# Editing an antibody against RlpA

The target is the probable endolytic peptidoglycan transglycosylase RlpA from Sphingobacteriaceae: MKYFLLLSFCLVFTQVKAQRSGPSNDPDNIEKTVLATYYHRKFEGRRTSSGVKYRAKQLTAAHRTLPMGTLITVTNPDNGKSVIVKVNDRGPFSKKLAIDLSESAAKQIGIYHKGIASVNLNYTLE

The starting binder is an antibody Fv: VH: EVQLVESGGGLVQPGGSLRLSCAASGFTFSFGLIHWVRQAPGKGLEWVAGILTDKGYTYYADSVKGRFTISADTSKNTAYLQMNSLRAEDTAVYYCARELIFGRIYEFYWGQGTLVTVSS VL: DIQMTQSPSSLSASVGDRVTITCRASQDIKDDLAWYQQKPGKAPKLLISWADSLESGVPSRFSGSGSGTDFTLTISSLQPEDFATYYCQQYDDFSITFGQGTKVEIK

The predicted pose of the binder on its target:
């Protein structure tokens, strides 16, 4: 009796790569230098504007206008570290700030202890 | 500049009701927290209630839970405190306050206060 | 709610004295702690946030320290304008709570 291993053959493709950072002549590819901050930990479990709950350990962001689900590569120019975040919330509503990162995203790019930092955003509009 | 102006204080009998208003200028209520903090004559500061204005979540001190209701009307840039079943121990100056917290930034702005006196 | 216990409730001091006020939280609040100064008839004024970060315009004789549950406000050399009531306040929760206050009086 042959096992149906061909039917159980799982193709595990991790969709891990978002937009690579770098120069682009694509008119839909956007690169900006902005001020970023991150959520205070007490917001854990509160609903975002997209309806899902904020989770400090997930790689997410708030943005005022970008579509929900937009992937943004966020780079700290001071140390060269990058993280890819998914827009799931609206804000920040301070005029000076362009993006609020989840706590884990802020930690990964080394801005957690700074509170506010200048970062590079790279994303593609569809 | 951020300004918060409370109104609606006055004299009320025990068991009565009163609605306080907090009109904001220099910012919009689109996010952050608005709190009511009270101070009885000669006493310390006591947090009463808070609202997360963009999501509508509300929070209450145990001493007022079930009697007081905090709300906000973002179209009028105004927060409210509906106070029911008032007691003598609710006599205080009531401050409206705005809390902003993000990253490593903490801001807390106070209004001037409005006096509520609960007395027969 | 997180309980904030402030000590002492009052103290008497002379100009030039070092003053120390303590605040204890009923649970770990990390460094989510603010200190306020209040003078009679006025709203409180924020002095320190994040336990040790001095607000703009606040004199350097004020300093804060601590994390977790135990916090301290220090005035290194008391000035005449520092006679006031001081409050700690936690913001680790949405239900922000205050200590009962410390009145600093002239000796």
């Amino acid at each position: 009796m042959k096992y149906f291993l061909l039917l159980s053959f799982c193709l595990v493709f991790t969709q891990v790569k978002a937009q690579r950072s770098g120069p682009s002549n694509d008119p839909d590819n956007i690169e900006k230098t902005v001020l970023a901050t991150y959520y205070h930990r007490k917001f854990e479990g509160r609903r975002t504007s997209s309806g899902v709950k904020y989770r400090a350990k997930q790689l997410t962001a708030a943005h005022r206008t970008l579509p929900m689900g937009t992937l943004i590569t966020v780079t700290n120019p001071d140390n060269g570290k990058s993280v890819i975040v998914k827009v799931n919330d609206r804000g920040p509503f301070s005029k000076k700030l362009a993006i609020d990162l989840s706590e884990s995203a802020a930690k990964q790019i080394g801005i957690y202890h700074k509170g506010i930092a200048s970062v590079n955003l790279n994303y593609t509009l569809e | 500049e951020v300004q918060l102006v409370e109104s609606g204080g006055g004299l009320v009998q025990p068991g009565g009701s009163l609605r306080l208003s907090c009109a904001a200028s220099g910012f919009t209520f689109s996010f952050g927290l608005i709190h009511w903090v009270r101070q009885a004559p000669g006493k310390g500061l006591e947090w009463v209630a808070g609202i997360l204005t963009d999501k509508g979540y509300t929070y209450y001190a145990d001493s007022v839970k079930g009697r007081f209701t905090i709300s906000a009307d973002t179209s009028k840039n105004t927060a409210y405190l509906q106070m029911n079943s008032l007691r003598a121990e609710d006599t205080a100056v009531y401050y409206c306050a705005r809390e902003l917290i993000f990253g490593r930034i903490y801001e807390f702005y106070w209004g001037q206060g409005t006096l509520v006196t609960v007395s027969s | 709610d997180i309980q904030m216990t402030q000590s002492p409730s009052s103290l008497s001091a002379s100009v030039g004295d070092r003053v120390t006020i303590t605040c204890r939280a009923s649970q770990d609040i990390k460094d989510d702690l603010a200190w306020y100064q209040q003078k009679p008839g006025k709203a409180p004024k924020l002095l320190i946030s994040w336990a040790d970060s001095l607000e703009s315009g606040v004199p350097s004789r004020f300093s804060g320290s601590g994390s977790g549950t135990d916090f301290t406000l220090t005035i290194s050399s008391l000035q005449p304008e520092d006679f006031a009531t001081y409050y700690c306040q936690q913001y680790d929760d949405f239900s922000i709570t205050f200590g009962q206050g410390t009145k600093v009086e002239i000796k």

Binder residues are marked heavy or light and numbered sequentially along each chain; all others belong to the target. Every structure and change in binding here is computed, not measured.

The site includes helical Arg41, Lys42 and Phe43, strand residues Thr37, Tyr38 and Arg46, and loops bearing His40, Phe93 and Ile116. Each trial edits the parent, the best design so far.

## Heavy tyrosine 57 to proline, light phenylalanine 94 to tryptophan

Is this pair good or bad for predicted binding?

Result: Very bad. In the parent, heavy Tyr57 (CDR-H2) lies against Arg46, and light Phe94 (CDR-L3) against Lys42, Phe43 and Arg46. The variant cannot be placed reliably. Proline may distort its loop, or tryptophan may be too bulky.

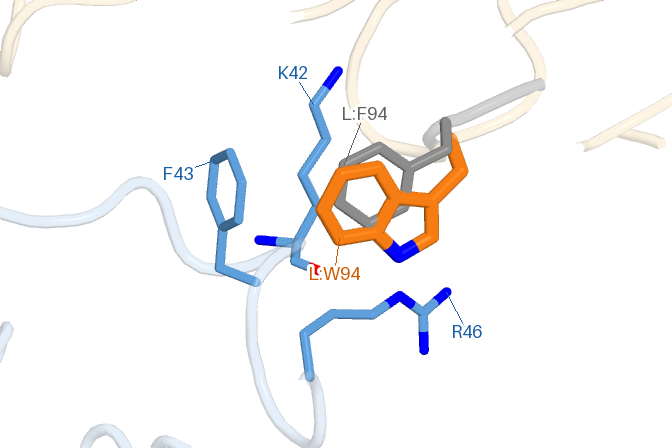
Light phenylalanine 94 (gray) to tryptophan (orange), overlaid on the parent's pose beside target Lys42, Phe43 and Arg46 (blue). Here and below, any dashes link polar atoms that lie close in one sampled model; only those that persist from model to model count as bonds in the text.

## Heavy tyrosine 57 to glutamine, light phenylalanine 94 to methionine

Does predicted binding rise with these edits?

Result: No, it falls sharply. Both rings flanking Arg46 become flexible chains, and no dependable pose emerges. Flat aromatic faces suit arginine, so either loss could matter.

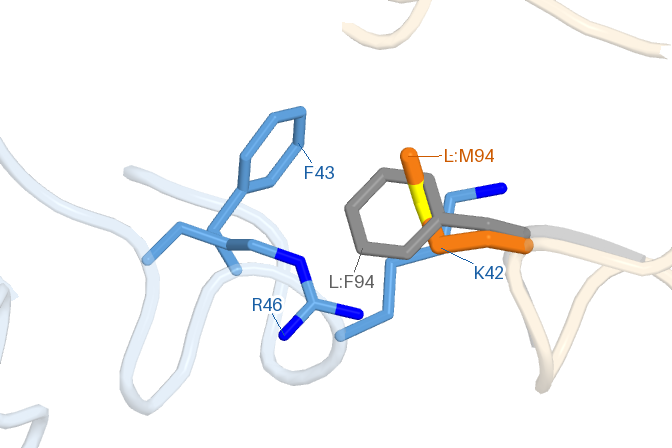
Light phenylalanine 94 to methionine, overlaid beside Lys42, Phe43 and Arg46.

## Heavy glycine 103 to asparagine, light aspartate 93 to isoleucine

Would this variant be expected to bind better or worse?

Result: Much worse. The parent's heavy Gly103 (CDR-H3) hydrogen-bonds through its backbone to Thr37 and Tyr38, as light Asp93 does to Lys42. The new pose is uncertain, but such a close backbone approach may leave little room for asparagine.

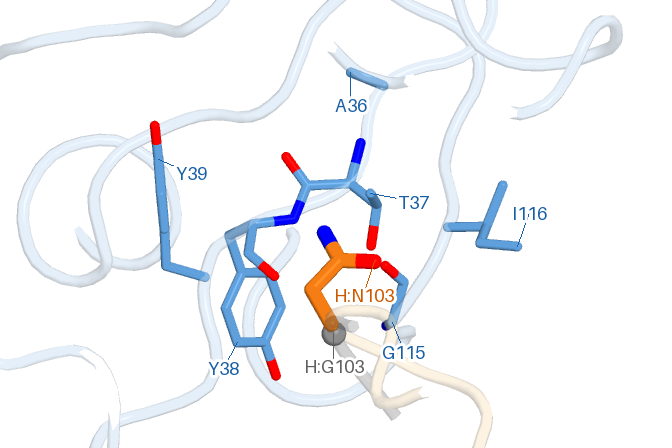
Heavy glycine 103 to asparagine, overlaid near Thr37, Tyr38 and Ile116.

## Light aspartate 32 to threonine, light aspartate 93 to glutamate

Which ranks higher in predicted binding, variant or parent?

Result: The parent, by far. Light Asp32 (CDR-L1) hydrogen-bonds to His40 and forms a salt bridge with Arg41, which neutral threonine cannot do. That is a plausible cause, though light Glu93 may contribute and the variant's placement is unresolved.

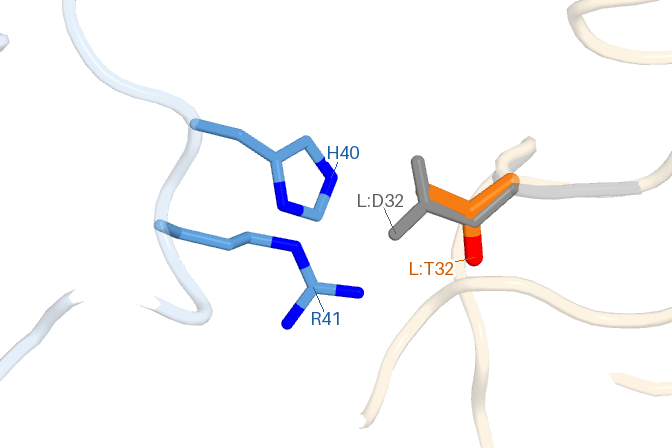
Light aspartate 32 to threonine, overlaid beside His40 and Arg41.

## Heavy lysine 55 to arginine, heavy phenylalanine 102 to leucine

Would you expect these edits to loosen the binder's hold?

Result: No, the predicted hold tightens. Heavy Arg55 (CDR-H2) keeps lysine's salt bridge to Asp89 but leaves Arg47 and Thr48. Heavy Leu102 (CDR-H3) meets Thr37 and Leu97 as phenylalanine does, while light Asp93 loses its bond to Lys42. These contacts do not explain the gain. Both edits carry forward.

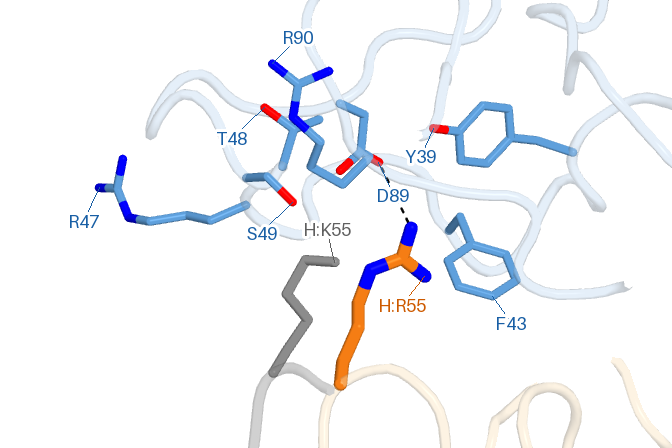
Heavy lysine 55 to arginine, near Arg47, Thr48 and Asp89.

## Light aspartate 92 to tyrosine

Is this edit good or bad for modelled binding?

Result: Good. Light Asp92 (CDR-L3), initially paired with Arg41, only grazes the target in this parent. Tyrosine rests against Arg41, and its broad ring probably outweighs the loss of light Tyr91's backbone bond to Lys42. The edit is kept.

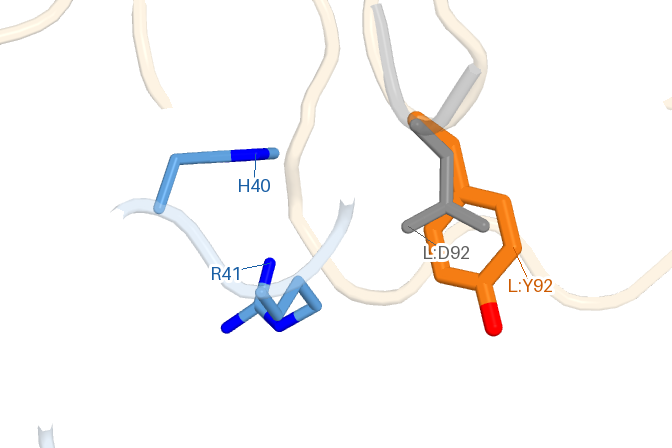
Light aspartate 92 to tyrosine, beside His40 and Arg41.

## Heavy leucine 52 to tryptophan, heavy tyrosine 59 to lysine

Does computed binding rise after this CDR-H2 pair?

Result: No, it falls. Heavy Leu52 only brushes Phe43, whereas tryptophan presses against Phe43 and Arg46. But heavy Lys59 replaces a ring beside Arg46 with a like charge. The binder shifts, and heavy Phe31 leaves Phe93 and Ser94. Repulsion or crowding could be responsible.

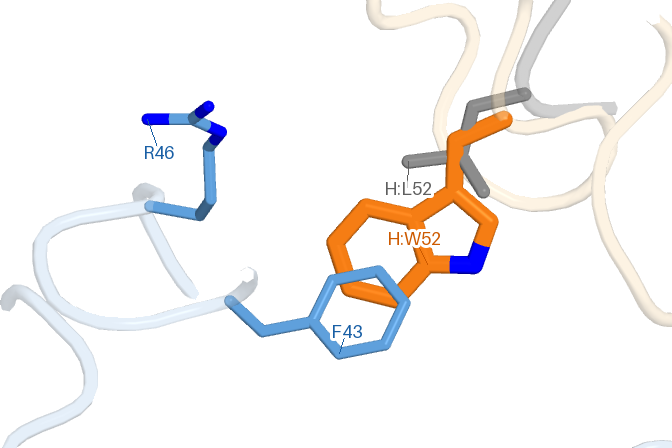
Heavy leucine 52 to tryptophan, beside Phe43 and Arg46.

## Heavy aspartate 54 to glycine

Should the binder fare better or worse in the prediction?

Result: Neither; it looks similar. Heavy Asp54 (CDR-H2) touches Phe93, and glycine makes no lasting contact. A carboxylate presumably offers that greasy ring little. The parent stays.

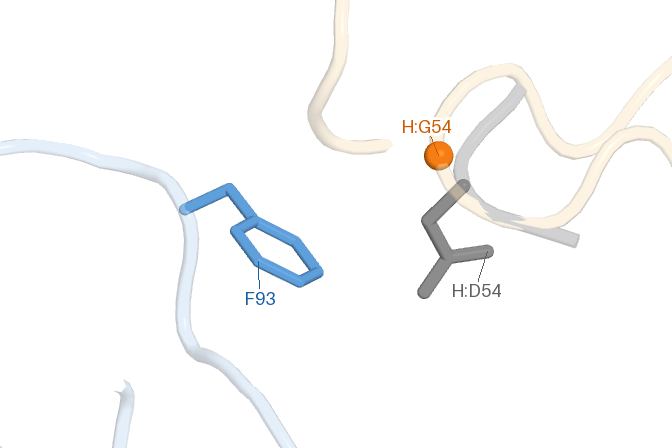
Heavy aspartate 54 to glycine, beside Phe93.

## Light aspartate 32 to glutamate

Which is predicted to bind more strongly, variant or parent?

Result: The parent, by a wide margin. Glutamate keeps the bonds to His40 and Arg41 and leans further onto His40. Elsewhere, light Lys30 leaves Arg41 and heavy Phe31 leaves Ser94, while other contacts form. None of this clearly explains the drop; the longer side chain may fit less comfortably.

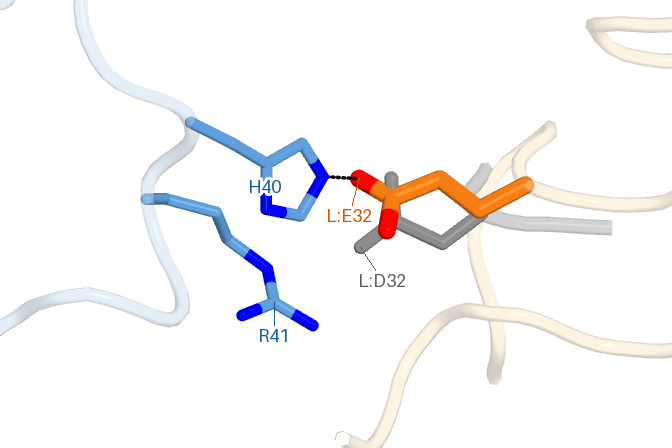
Light aspartate 32 to glutamate, beside His40 and Arg41.

## Heavy leucine 52 to alanine, light phenylalanine 94 to valine

Would you expect this pair to loosen the hold?

Result: Yes, the computed hold loosens greatly. Heavy position 52 trades a faint touch on Phe43 for one on Arg46. Light Val94 reaches Lys42 but loses Phe43 and Arg46. Shrinking both side chains probably leaves this patch poorly covered.

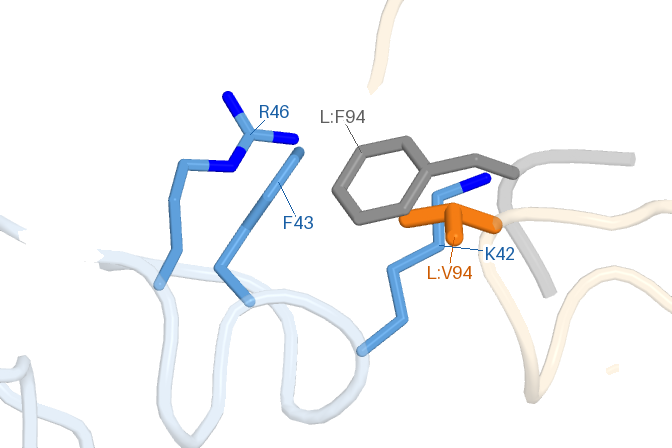
Light phenylalanine 94 to valine, beside Lys42, Phe43 and Arg46.

## Heavy arginine 55 to glycine, light phenylalanine 94 to leucine

Are these edits good or bad for predicted binding?

Result: Very bad. Heavy Arg55, here hydrogen-bonded to the Arg47 backbone, gives way to a glycine with no stable contact. Light Leu94 retains Lys42 and Phe43 but misses Arg46. The binder moves, breaking light Asp31's salt bridge to Arg41. Either edit could be the cause.

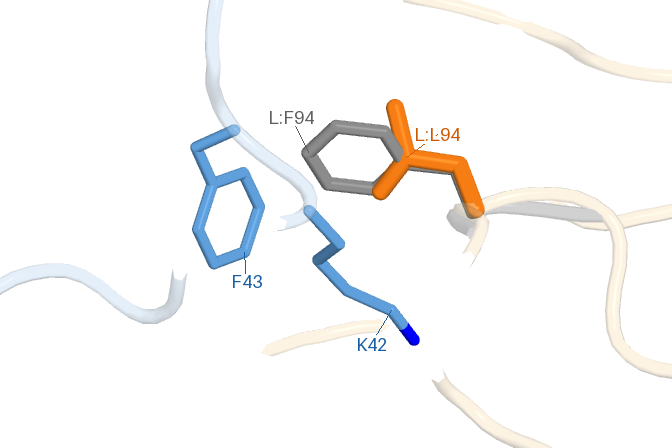
Light phenylalanine 94 to leucine, with the parent overlaid on the new pose beside Lys42 and Phe43.

## Heavy leucine 33 to valine, light phenylalanine 94 to glutamine

Does modelled binding rise with this pair?

Result: No, it falls steeply. Heavy Leu33 (CDR-H1) hardly reaches Lys42, so suspicion falls on replacing the well-engaged light Phe94 with a polar chain. Without a trustworthy pose, that remains a guess.

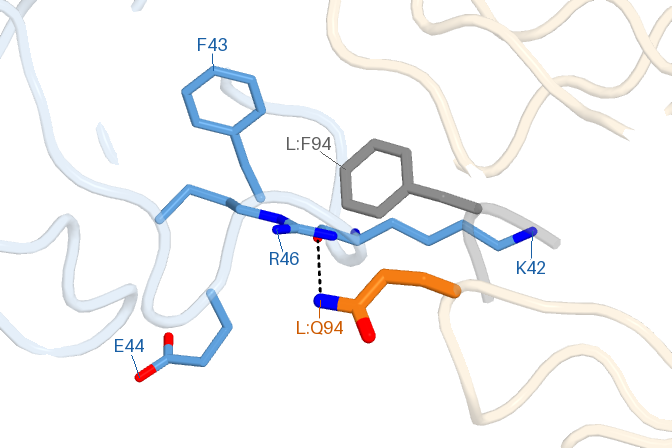
Light phenylalanine 94 to glutamine, near Lys42, Phe43 and Arg46.

## Heavy phenylalanine 31 to aspartate, heavy arginine 55 to aspartate

Would you predict better or worse binding?

Result: Better. Heavy Phe31 (CDR-H1) simply rests on Phe93 and Ser94; aspartate still touches Phe93 and hydrogen-bonds to the backbone of both. Heavy Asp55 exchanges the Arg47 backbone bond for a salt bridge with Arg46. Heavy Thr28 and heavy Ser30 also settle against the Phe93 loop. Either acid could drive the gain, and both carry forward.

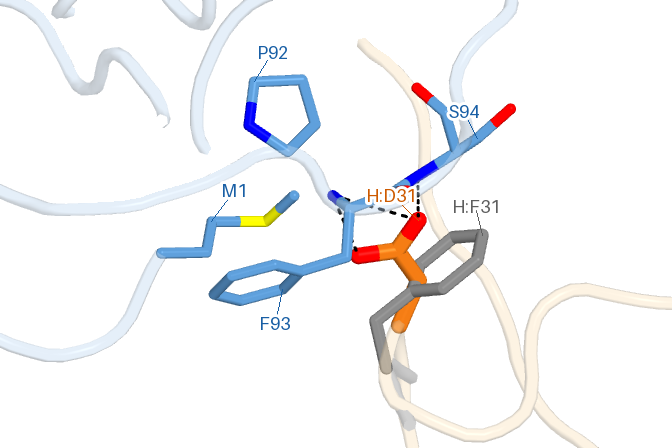
Heavy phenylalanine 31 to aspartate, near Pro92, Phe93 and Ser94.

## Heavy threonine 28 to valine, light aspartate 31 to glycine

Does the variant or the parent rank higher in computed binding?

Result: The parent. Heavy Val28 keeps threonine's contacts with Phe93 and Ser94, but light Gly31 (CDR-L1) gives up aspartate's salt bridge to Arg41. The lost charge pair is the likelier cause.

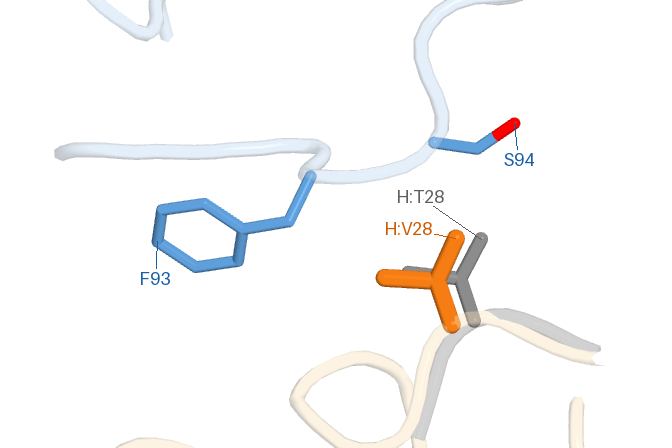
Heavy threonine 28 to valine, beside Phe93 and Ser94.

## Heavy isoleucine 101 to glutamine, light tyrosine 91 to glutamate

Would you expect a looser hold after these edits?

Result: Yes, far looser in the prediction. Heavy Ile101 (CDR-H3) sits against His40, and light Tyr91 (CDR-L3) skims His40 and Lys42. The variant has no credible placement; more polar side chains may disturb the packing around His40.

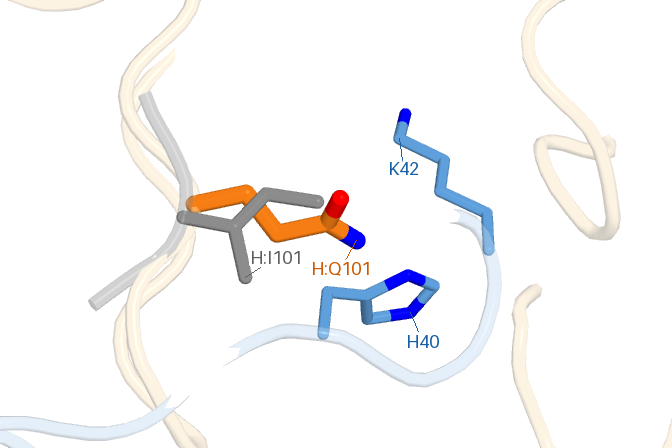
Heavy isoleucine 101 to glutamine, overlaid beside His40 and Lys42.

## Heavy leucine 102 to phenylalanine, light lysine 30 to tyrosine

Is this pair good or bad for expected binding?

Result: Bad. Heavy Leu102 touches Thr37, Leu97 and Ile116, while the restored phenylalanine misses Leu97. Light Tyr30 (CDR-L1) lies against Arg41 as lysine does. Leucine may fit better, though neither comparison at heavy 102 isolates it.

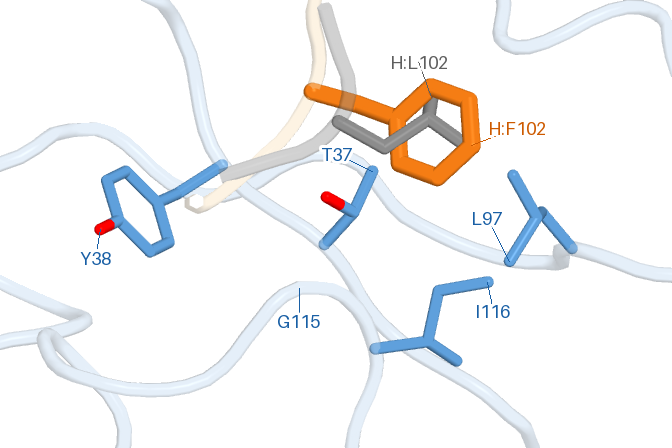
Heavy leucine 102 to phenylalanine, near Thr37, Leu97 and Ile116.

## What this target wants

The best design carries heavy Asp31, heavy Asp55, heavy Leu102 and light Tyr92, and is predicted to bind far better than the start, with a confidently modelled interface: VH: EVQLVESGGGLVQPGGSLRLSCAASGFTFSDGLIHWVRQAPGKGLEWVAGILTDDGYTYYADSVKGRFTISADTSKNTAYLQMNSLRAEDTAVYYCARELILGRIYEFYWGQGTLVTVSS VL: DIQMTQSPSSLSASVGDRVTITCRASQDIKDDLAWYQQKPGKAPKLLISWADSLESGVPSRFSGSGSGTDFTLTISSLQPEDFATYYCQQYYDFSITFGQGTKVEIK

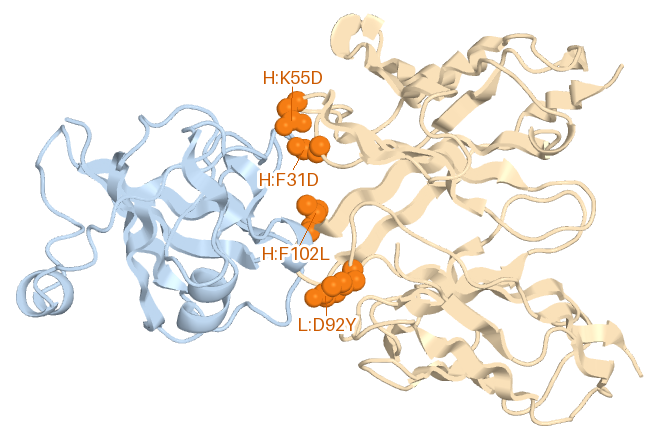
The final complex, with the target pale blue, the binder pale orange and side chains changed from the start as orange spheres.

The predictions favor meeting the target's positive residues with acids and rings. Arg41 takes light Asp31, light Asp32 and light Tyr92. Arg46 takes heavy Asp55, heavy Tyr57 and heavy Tyr59, and Lys42 pairs with the untested heavy Glu99. Light Phe94 spans Lys42, Phe43 and Arg46; every variant replacing it fares far worse, though each has a second edit.

Elsewhere, the favored design uses aliphatic heavy Ile101 against His40 and heavy Leu102 against Thr37, Leu97 and Ile116. Heavy Gly103 bonds to the Thr37–Tyr38 strand, and heavy Asp31 to the backbone of Phe93 and Ser94. Heavy Asp54 appears dispensable.

Single edits give the clearest advice: the predictions favor tyrosine at light 92, and aspartate over glutamate at light 32. Paired edits suggest avoiding a side chain at heavy 103, a positive charge at heavy 59, and the loss of rings around Arg46 or of the CDR-L1 acids beside Arg41.